Side chains at the interface of a minibinder and a head-tail adaptor

The starting design is a helical minibinder of 68 residues that lies across the strands and neighbouring loops of its target, a head-tail adaptor. Every structure and every effect on binding described here is computed, not measured.

Target sequence: MKKMNQTYNDGILEFREKRVKYDKYHTVIGTFSYMVFKSWYRKLGITSEEQYRSMQVDTMVVMRVAIPRMKYLEPSMKVEIDGKEYGISRIYENYSKNEIELSLYEVHI

Starting binder: QSEMEAEVMRLIRKFYAELEEVLEKGGNLKAFAEKFMKEKPKDPKLLEMFEKELEENRKELEDLWEAQ

Here is the predicted structure of the unmutated complex.
Amino acid sequence: MKKMNQTYNDGILEFREKRVKYDKYHTVIGTFSYMVFKSWYRKLGITSEEQYRSMQVDTMVVMRVAIPRMKYLEPSMKVEIDGKEYGISRIYENYSKNEIELSLYEVHI
Amino acid sequence: QSEMEAEVMRLIRKFYAELEEVLEKGGNLKAFAEKFMKEKPKDPKLLEMFEKELEENRKELEDLWEAQ
């Protein structure tokens, strides 16, 4: 069995997707989210470039993470880490490292 | 490995998208469940992974069912 280098040691994140919740009368009664996929991740530092970009577009990136490269990731998904929900402001595919880097912002209620 | 994980993601999203449509339009939940049982993956490994991911969402499914 081939051993993999352990580079994702900071925890597990969940990709989640929101859907509309209906009652038996087909009336909207709220939303729910379900887990699509779990991935191990590594925390990254927020670069000076990312800070500048965040300030220019008034978007508050509070965390960057790296995950193994994966298919079908969509920017409309949410990311949950330790019970806290984040949106995805940027997806960067680092082909040379076979990784995806996510820039995350906080989602308020 | 990676391909199988990607397929599980696709199946999970499809399940919830179709369930949402049934609930929105007043469709038959029994028929949806029967269709789902017939359309489950036949590959034993893929089926195991898919069912494990559905179990991770068991509470959400129960909440949706109780609203009916």

Along the binder's first helix, E5, A6, M9, I12 and Y16 cover a largely hydrophobic patch made of target F32, Y34, V36, F37, M70 and Y72, while binder L23 and E24 rest on target Y22. Salt bridges join binder E3 to target K71, R13 to target E17 and E74, and E20 to target R19. The third helix adds E56, N57, E60 and L64. Each mutant is made from, and compared with, the best design so far, called the incumbent.

Q: Is the A17W, Q68R mutant worse at binding than the incumbent?

A: Yes, it is predicted to be far worse. Binder A17 only grazes target R19, and Q68, at the end of the chain, hydrogen bonds to the backbone of target Y22. The mutant adds bulk at one site and positive charge at the other. It has no reliable placement on the target, and this pair alone cannot show which substitution is responsible.

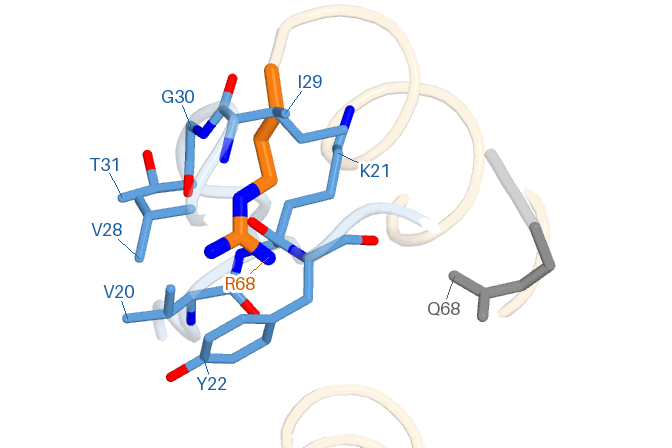
Q68R overlaid on the incumbent's pose near target V20, K21 and Y22, with the old side chain gray, the new one orange and target residues blue. Throughout, dashed lines are the polar contacts of just the one model drawn; the description keeps to bonds found in a majority of the models.

Q: Could Y16F with L23A boost the binder's affinity for the target?

A: No, the pair is expected to reduce binding sharply. Binder Y16 lies against target F32 and Y34, while L23 rests on target Y22 and makes a backbone hydrogen bond to target H26. Phenylalanine keeps the ring, whereas alanine gives up most of leucine's greasy surface. Lost packing is a plausible cause, though the mutant's position is too uncertain to confirm it.

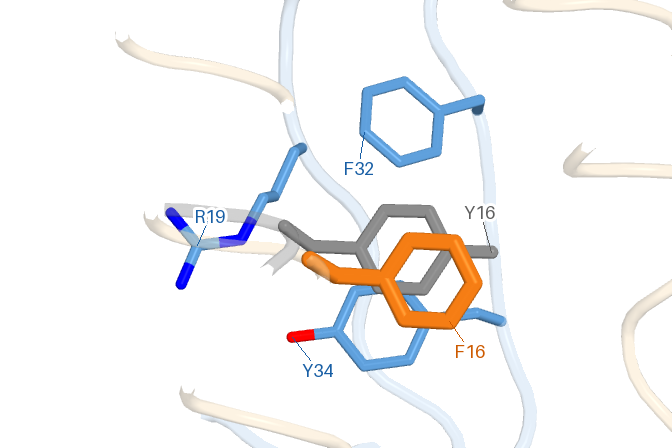
Y16F beside target R19, F32 and Y34.

Q: Do R13L and Y16I make this a better binder?

A: No, a worse one, by prediction. Binder R13 pairs with target E17 and E74 and also touches V36 and M77. Leucine cannot form those salt bridges, and isoleucine at 16 offers target F32 and Y34 no aromatic ring. Either loss could matter, and no dependable complex emerges.

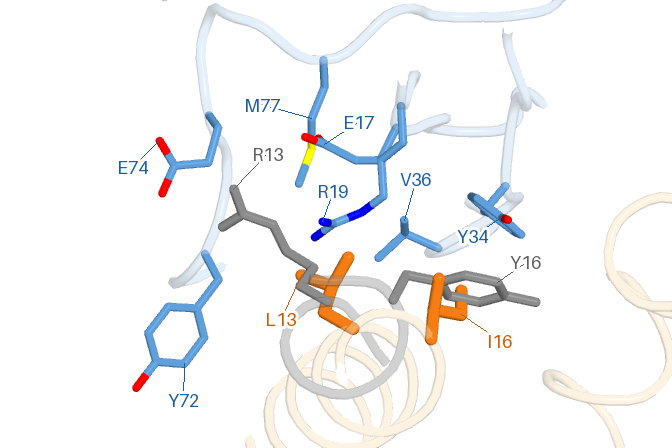
R13L and Y16I among target E17, Y34, V36, E74 and M77.

Q: What verdict would you give N57M for binding the target?

A: Unfavourable; predicted binding goes down. Binder N57, in the third helix, sits against target Y34 and M35 and hydrogen bonds to the M35 backbone. An amide suits an exposed strand backbone, and methionine has no equivalent group. That may explain the decline, but where the mutant sits is unclear.

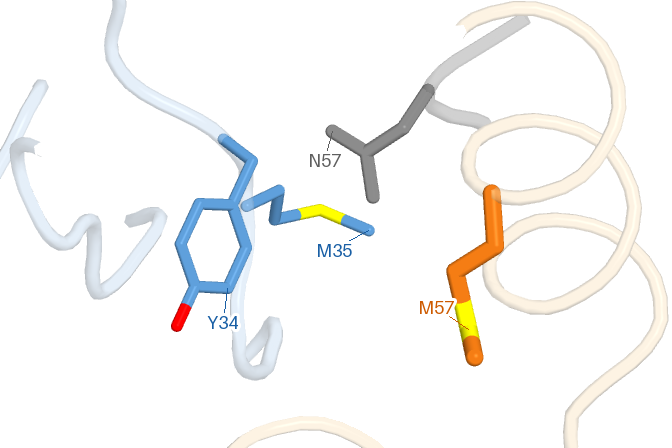
N57M overlaid on the incumbent's pose beside target Y34 and M35.

Q: Is my colleague right that the A17W mutant binds more poorly than the incumbent?

A: Yes, the prediction agrees with your colleague. Tryptophan may be too large for the spot where alanine skims target R19, although there is no trustworthy pose to inspect. The drop is smaller than with A17W and Q68R together, suggesting that Q68R adds harm in that pair.

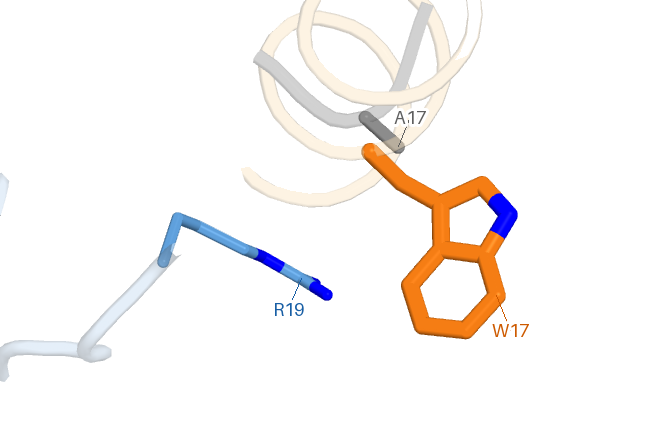
A17W next to target R19.

Q: Does E3I disrupt the binder's association with the target?

A: Yes, modelled association is weakened. Binder E3, near the start of the first helix, forms a salt bridge with K71 in a target loop. Isoleucine has no charge to offer the lysine, which is a likely reason the mutant fails to settle into a clear position.

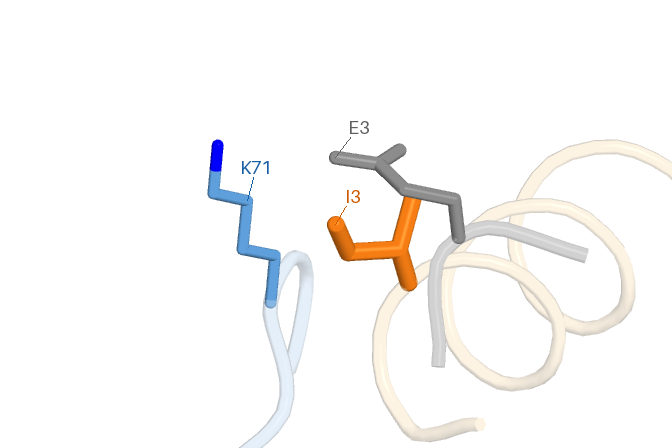
E3I next to target K71.

Q: Is the A6T, E60D mutant worse at binding than the incumbent?

A: Yes, it is computed to be worse. Binder A6 fits against target Y72, and E60 forms a salt bridge with target R16. Branched threonine could crowd the tyrosine, and the shorter aspartate could struggle to reach the arginine. Both also favour helices less than the residues they replace. The mutant's placement is uncertain, and the two effects cannot be separated.

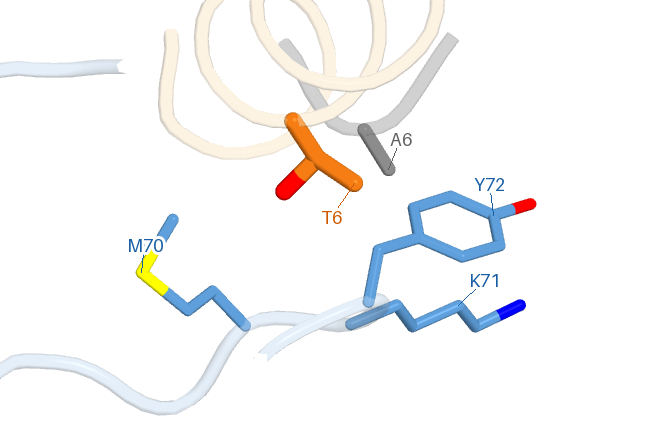
A6T beside target M70, K71 and Y72.

Q: Could E24K boost the binder's affinity for the target?

A: Yes, it is predicted to boost binding. Like the glutamate before it, binder K24 leans on target Y22, and it now makes a backbone hydrogen bond to target H26. Lysine's long, positively tipped chain may suit the aromatic ring better. Elsewhere, binder Q1 gains contacts with target F37 and the K71 backbone, and binder E53 with target M35, so the benefit may not be purely local. This mutant becomes the incumbent.

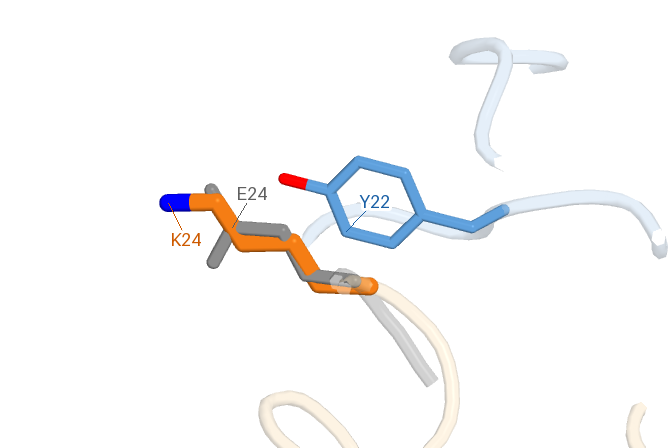
E24K against target Y22.

Q: Do G26S and E56R make this a better binder?

A: No, the prediction is for a worse one. Binder E56 forms a salt bridge with target K38. Arginine still touches target M35 but puts a positive charge beside that lysine, probably turning attraction into repulsion. In the binder's loop, S26 loses the backbone hydrogen bond that glycine makes to target H26, though binder K25 picks one up. Binder Q1 and E53 also lose their packing on target F37 and M35. The charge reversal is the obvious suspect, but it is not tested alone.

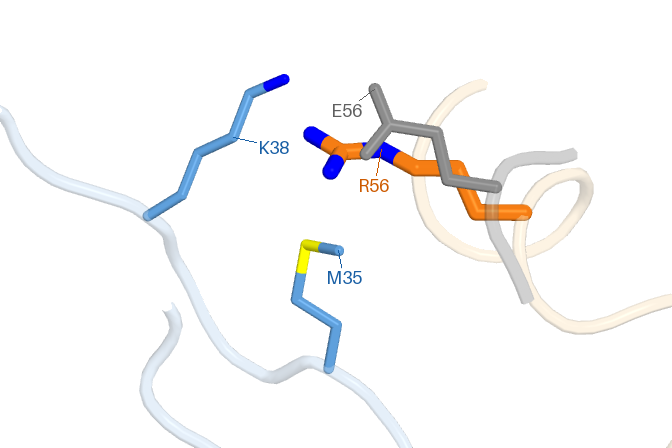
E56R beside target M35 and K38.

Q: What verdict would you give E53T?

A: Neutral; computed binding is about flat. Threonine in the third helix touches target M35 as glutamate does, so the charge seems dispensable. Binder M9 gains a contact with target L73, while Q1 lets go of target F37 and K71. The incumbent stays, with E24K alone.

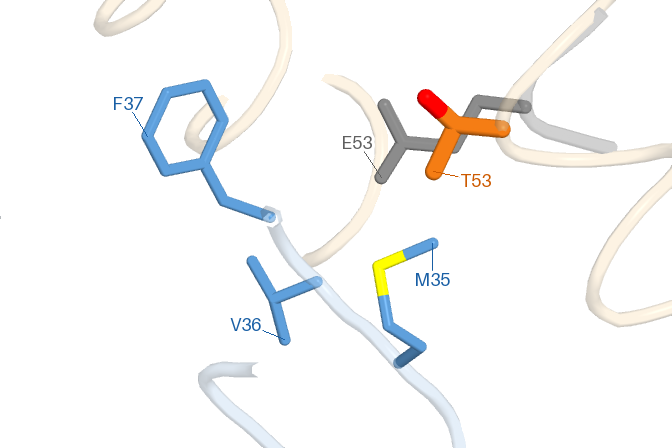
E53T near target M35, V36 and F37.

Q: My colleague thinks the Y16F, E53T mutant binds more poorly than the incumbent. Is that true?

A: No, it is predicted to bind more strongly. Binder F16 keeps the packing against target F32 and Y34, T53 only brushes target M35 and V36, and Q1 loses its contacts with target F37, M70 and K71. Since E53T alone is neutral, the gain points to Y16F, at least alongside T53. This aromatic patch may prefer a ring without a polar hydroxyl. The result also makes L23A the likelier culprit in the earlier Y16F, L23A pair. Both Y16F and E53T join E24K in the incumbent.

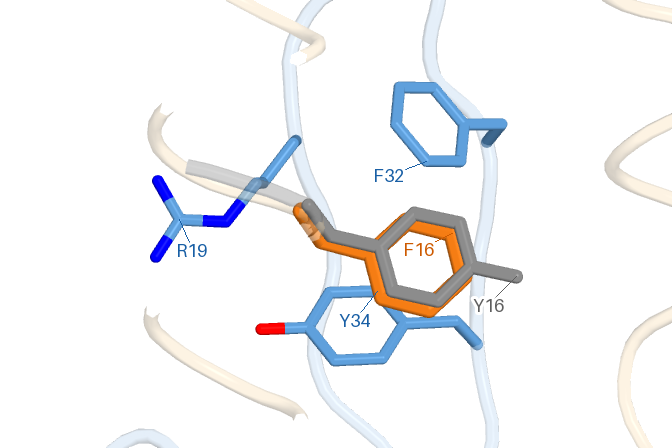
Y16F with target R19, F32 and Y34 around it.

Q: Does E20R disrupt association with the target?

A: Yes, modelled association is severely disrupted. Binder E20 lies along target R19, forms a salt bridge with it and hydrogen bonds to the backbone of target V20. Arginine would face a like charge and could not accept a hydrogen bond as the carboxylate can. That probably explains why no convincing complex forms.

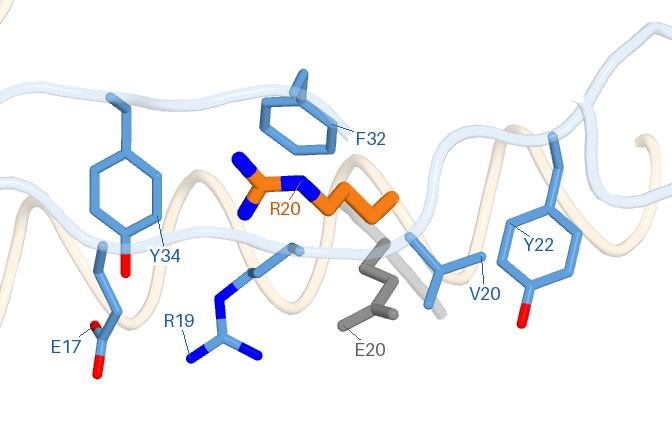
E20R overlaid on the incumbent's pose near target R19, V20 and Y22.

Q: Is the P41I mutant worse at binding than the incumbent?

A: No, it is predicted to be better. Position 41 lies in a binder loop, where neither residue makes lasting contact with the target. Elsewhere, the salt bridge from binder E60 to target R16, seen in the starting design, returns, and binder Q68 loses its hydrogen bond to target Y22. Replacing a rigid proline might let the helices settle differently, but direct contacts do not explain the gain. P41I is carried forward.

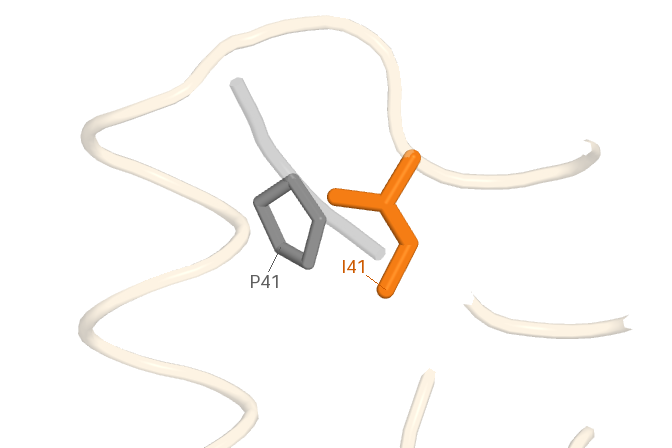
P41I in its binder loop, with no target residue close enough to draw.

Q: Could A17E with L23V boost affinity for the target?

A: No, the pair is expected to reduce binding. The binder's new E17 settles against target R19, while binder E20 loses its packing there and its hydrogen bond to target V20. The two glutamates may compete for one arginine. Meanwhile, binder L23 lightly touches target V20, Y22 and F32, and the shorter valine reaches only Y22. Either substitution could contribute.

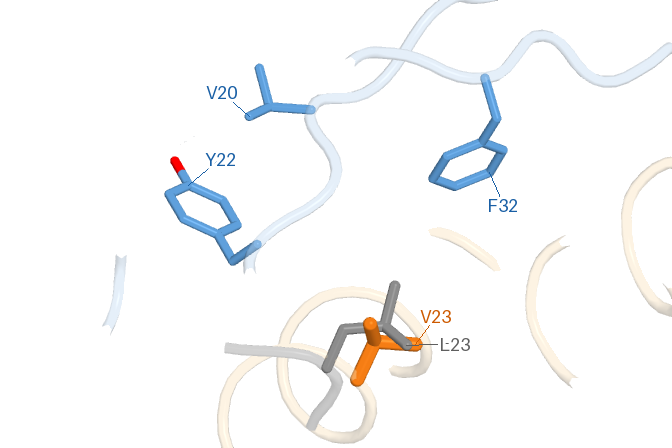
L23V near target V20, Y22 and F32.

Q: Do K24Y and G26E make this a better binder?

A: No, a far worse one, as modelled. Binder Y24 trades lysine's contacts for hydrogen bonds to the backbone of target Y22 and D23, and it lies against D23 and the target's own K24. Binder E26 loses glycine's faint contact with target H26. Binder E20 again loses its packing on target R19 and its bond to V20, so the new contacts may come at the cost of more valuable ones.

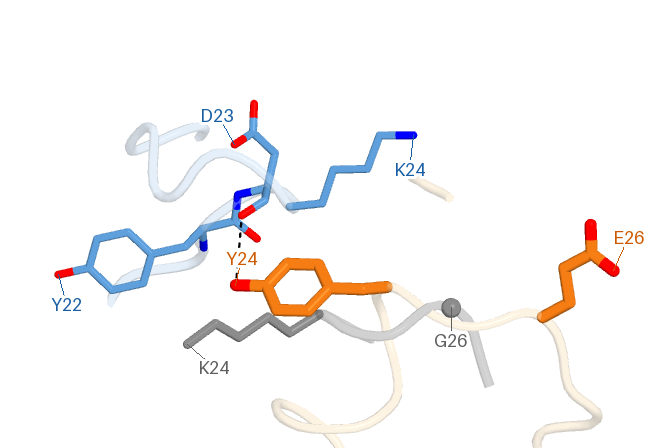
K24Y and G26E near target Y22, D23 and K24, with the incumbent overlaid on the mutant's pose.

Q: What verdict would you give F16V with L23M?

A: Unfavourable; predicted binding falls steeply. The binder adopts a different pose, with V16 on target K18 in place of the ring on F32 and Y34. Binder M23 meets target G30, replacing leucine's light contacts around target Y22. Neither substitution is isolated, but both mutants that remove the ring at 16 fare badly, suggesting that it helps position the helix.

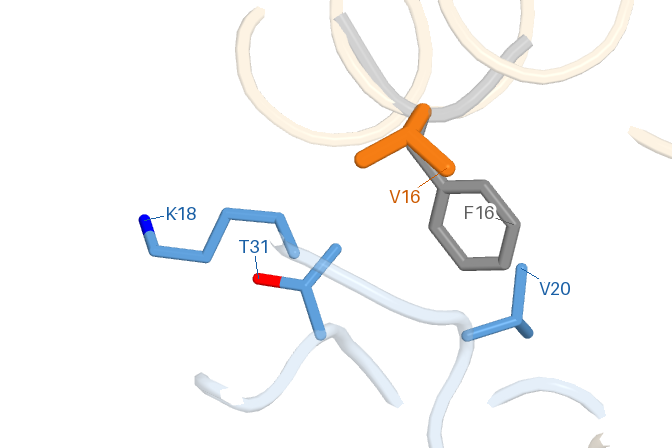
F16V near target K18, V20 and T31, with the incumbent overlaid on the mutant's pose.

The best design of the series carries Y16F, E24K, P41I and E53T. It is predicted to bind far better than the starting design, and its interface is modelled with confidence.

Final binder: QSEMEAEVMRLIRKFFAELEEVLKKGGNLKAFAEKFMKEKIKDPKLLEMFEKTLEENRKELEDLWEAQ

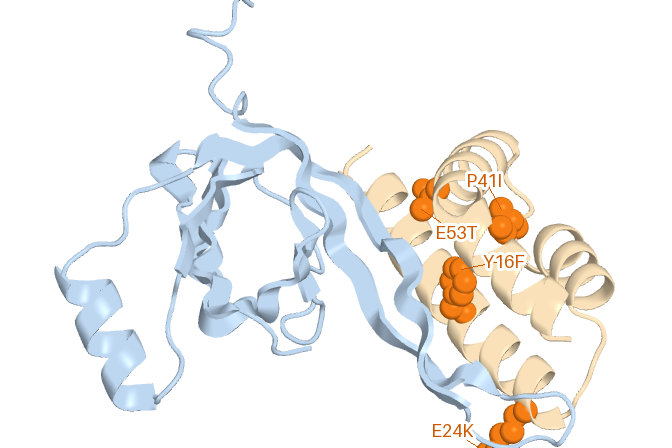
The final complex, with the target pale blue, the binder pale orange and the side chains changed by Y16F, E24K, P41I and E53T as orange spheres.

For this target, the predictions favour a hydrophobic helix face bordered by matching charges. Binder A6, M9 and I12 cover the target's nonpolar patch, and phenylalanine appears to be the best residue tried at 16, against target F32 and Y34. The favoured design keeps glutamates at 3, 20, 56 and 60 for target K71, R19, K38 and R16, and arginine at 13 for target E17 and E74. Of these charges, E20 and E3 have the clearest support, because each is tested alone. The predictions also favour lysine at 24 against target Y22, asparagine at 57 for the target M35 backbone and, away from the interface, isoleucine over proline at 41. Position 53 accepts glutamate or threonine.

They argue against a positive charge at binder position 20, bulk at 17, and hydrophobic replacements at 3 or 57. On the weaker evidence of paired substitutions, they also discourage a positive charge at 56, shortening L23, removing the ring at 16, and adding contacts that pull binder E20 away from target R19 and V20.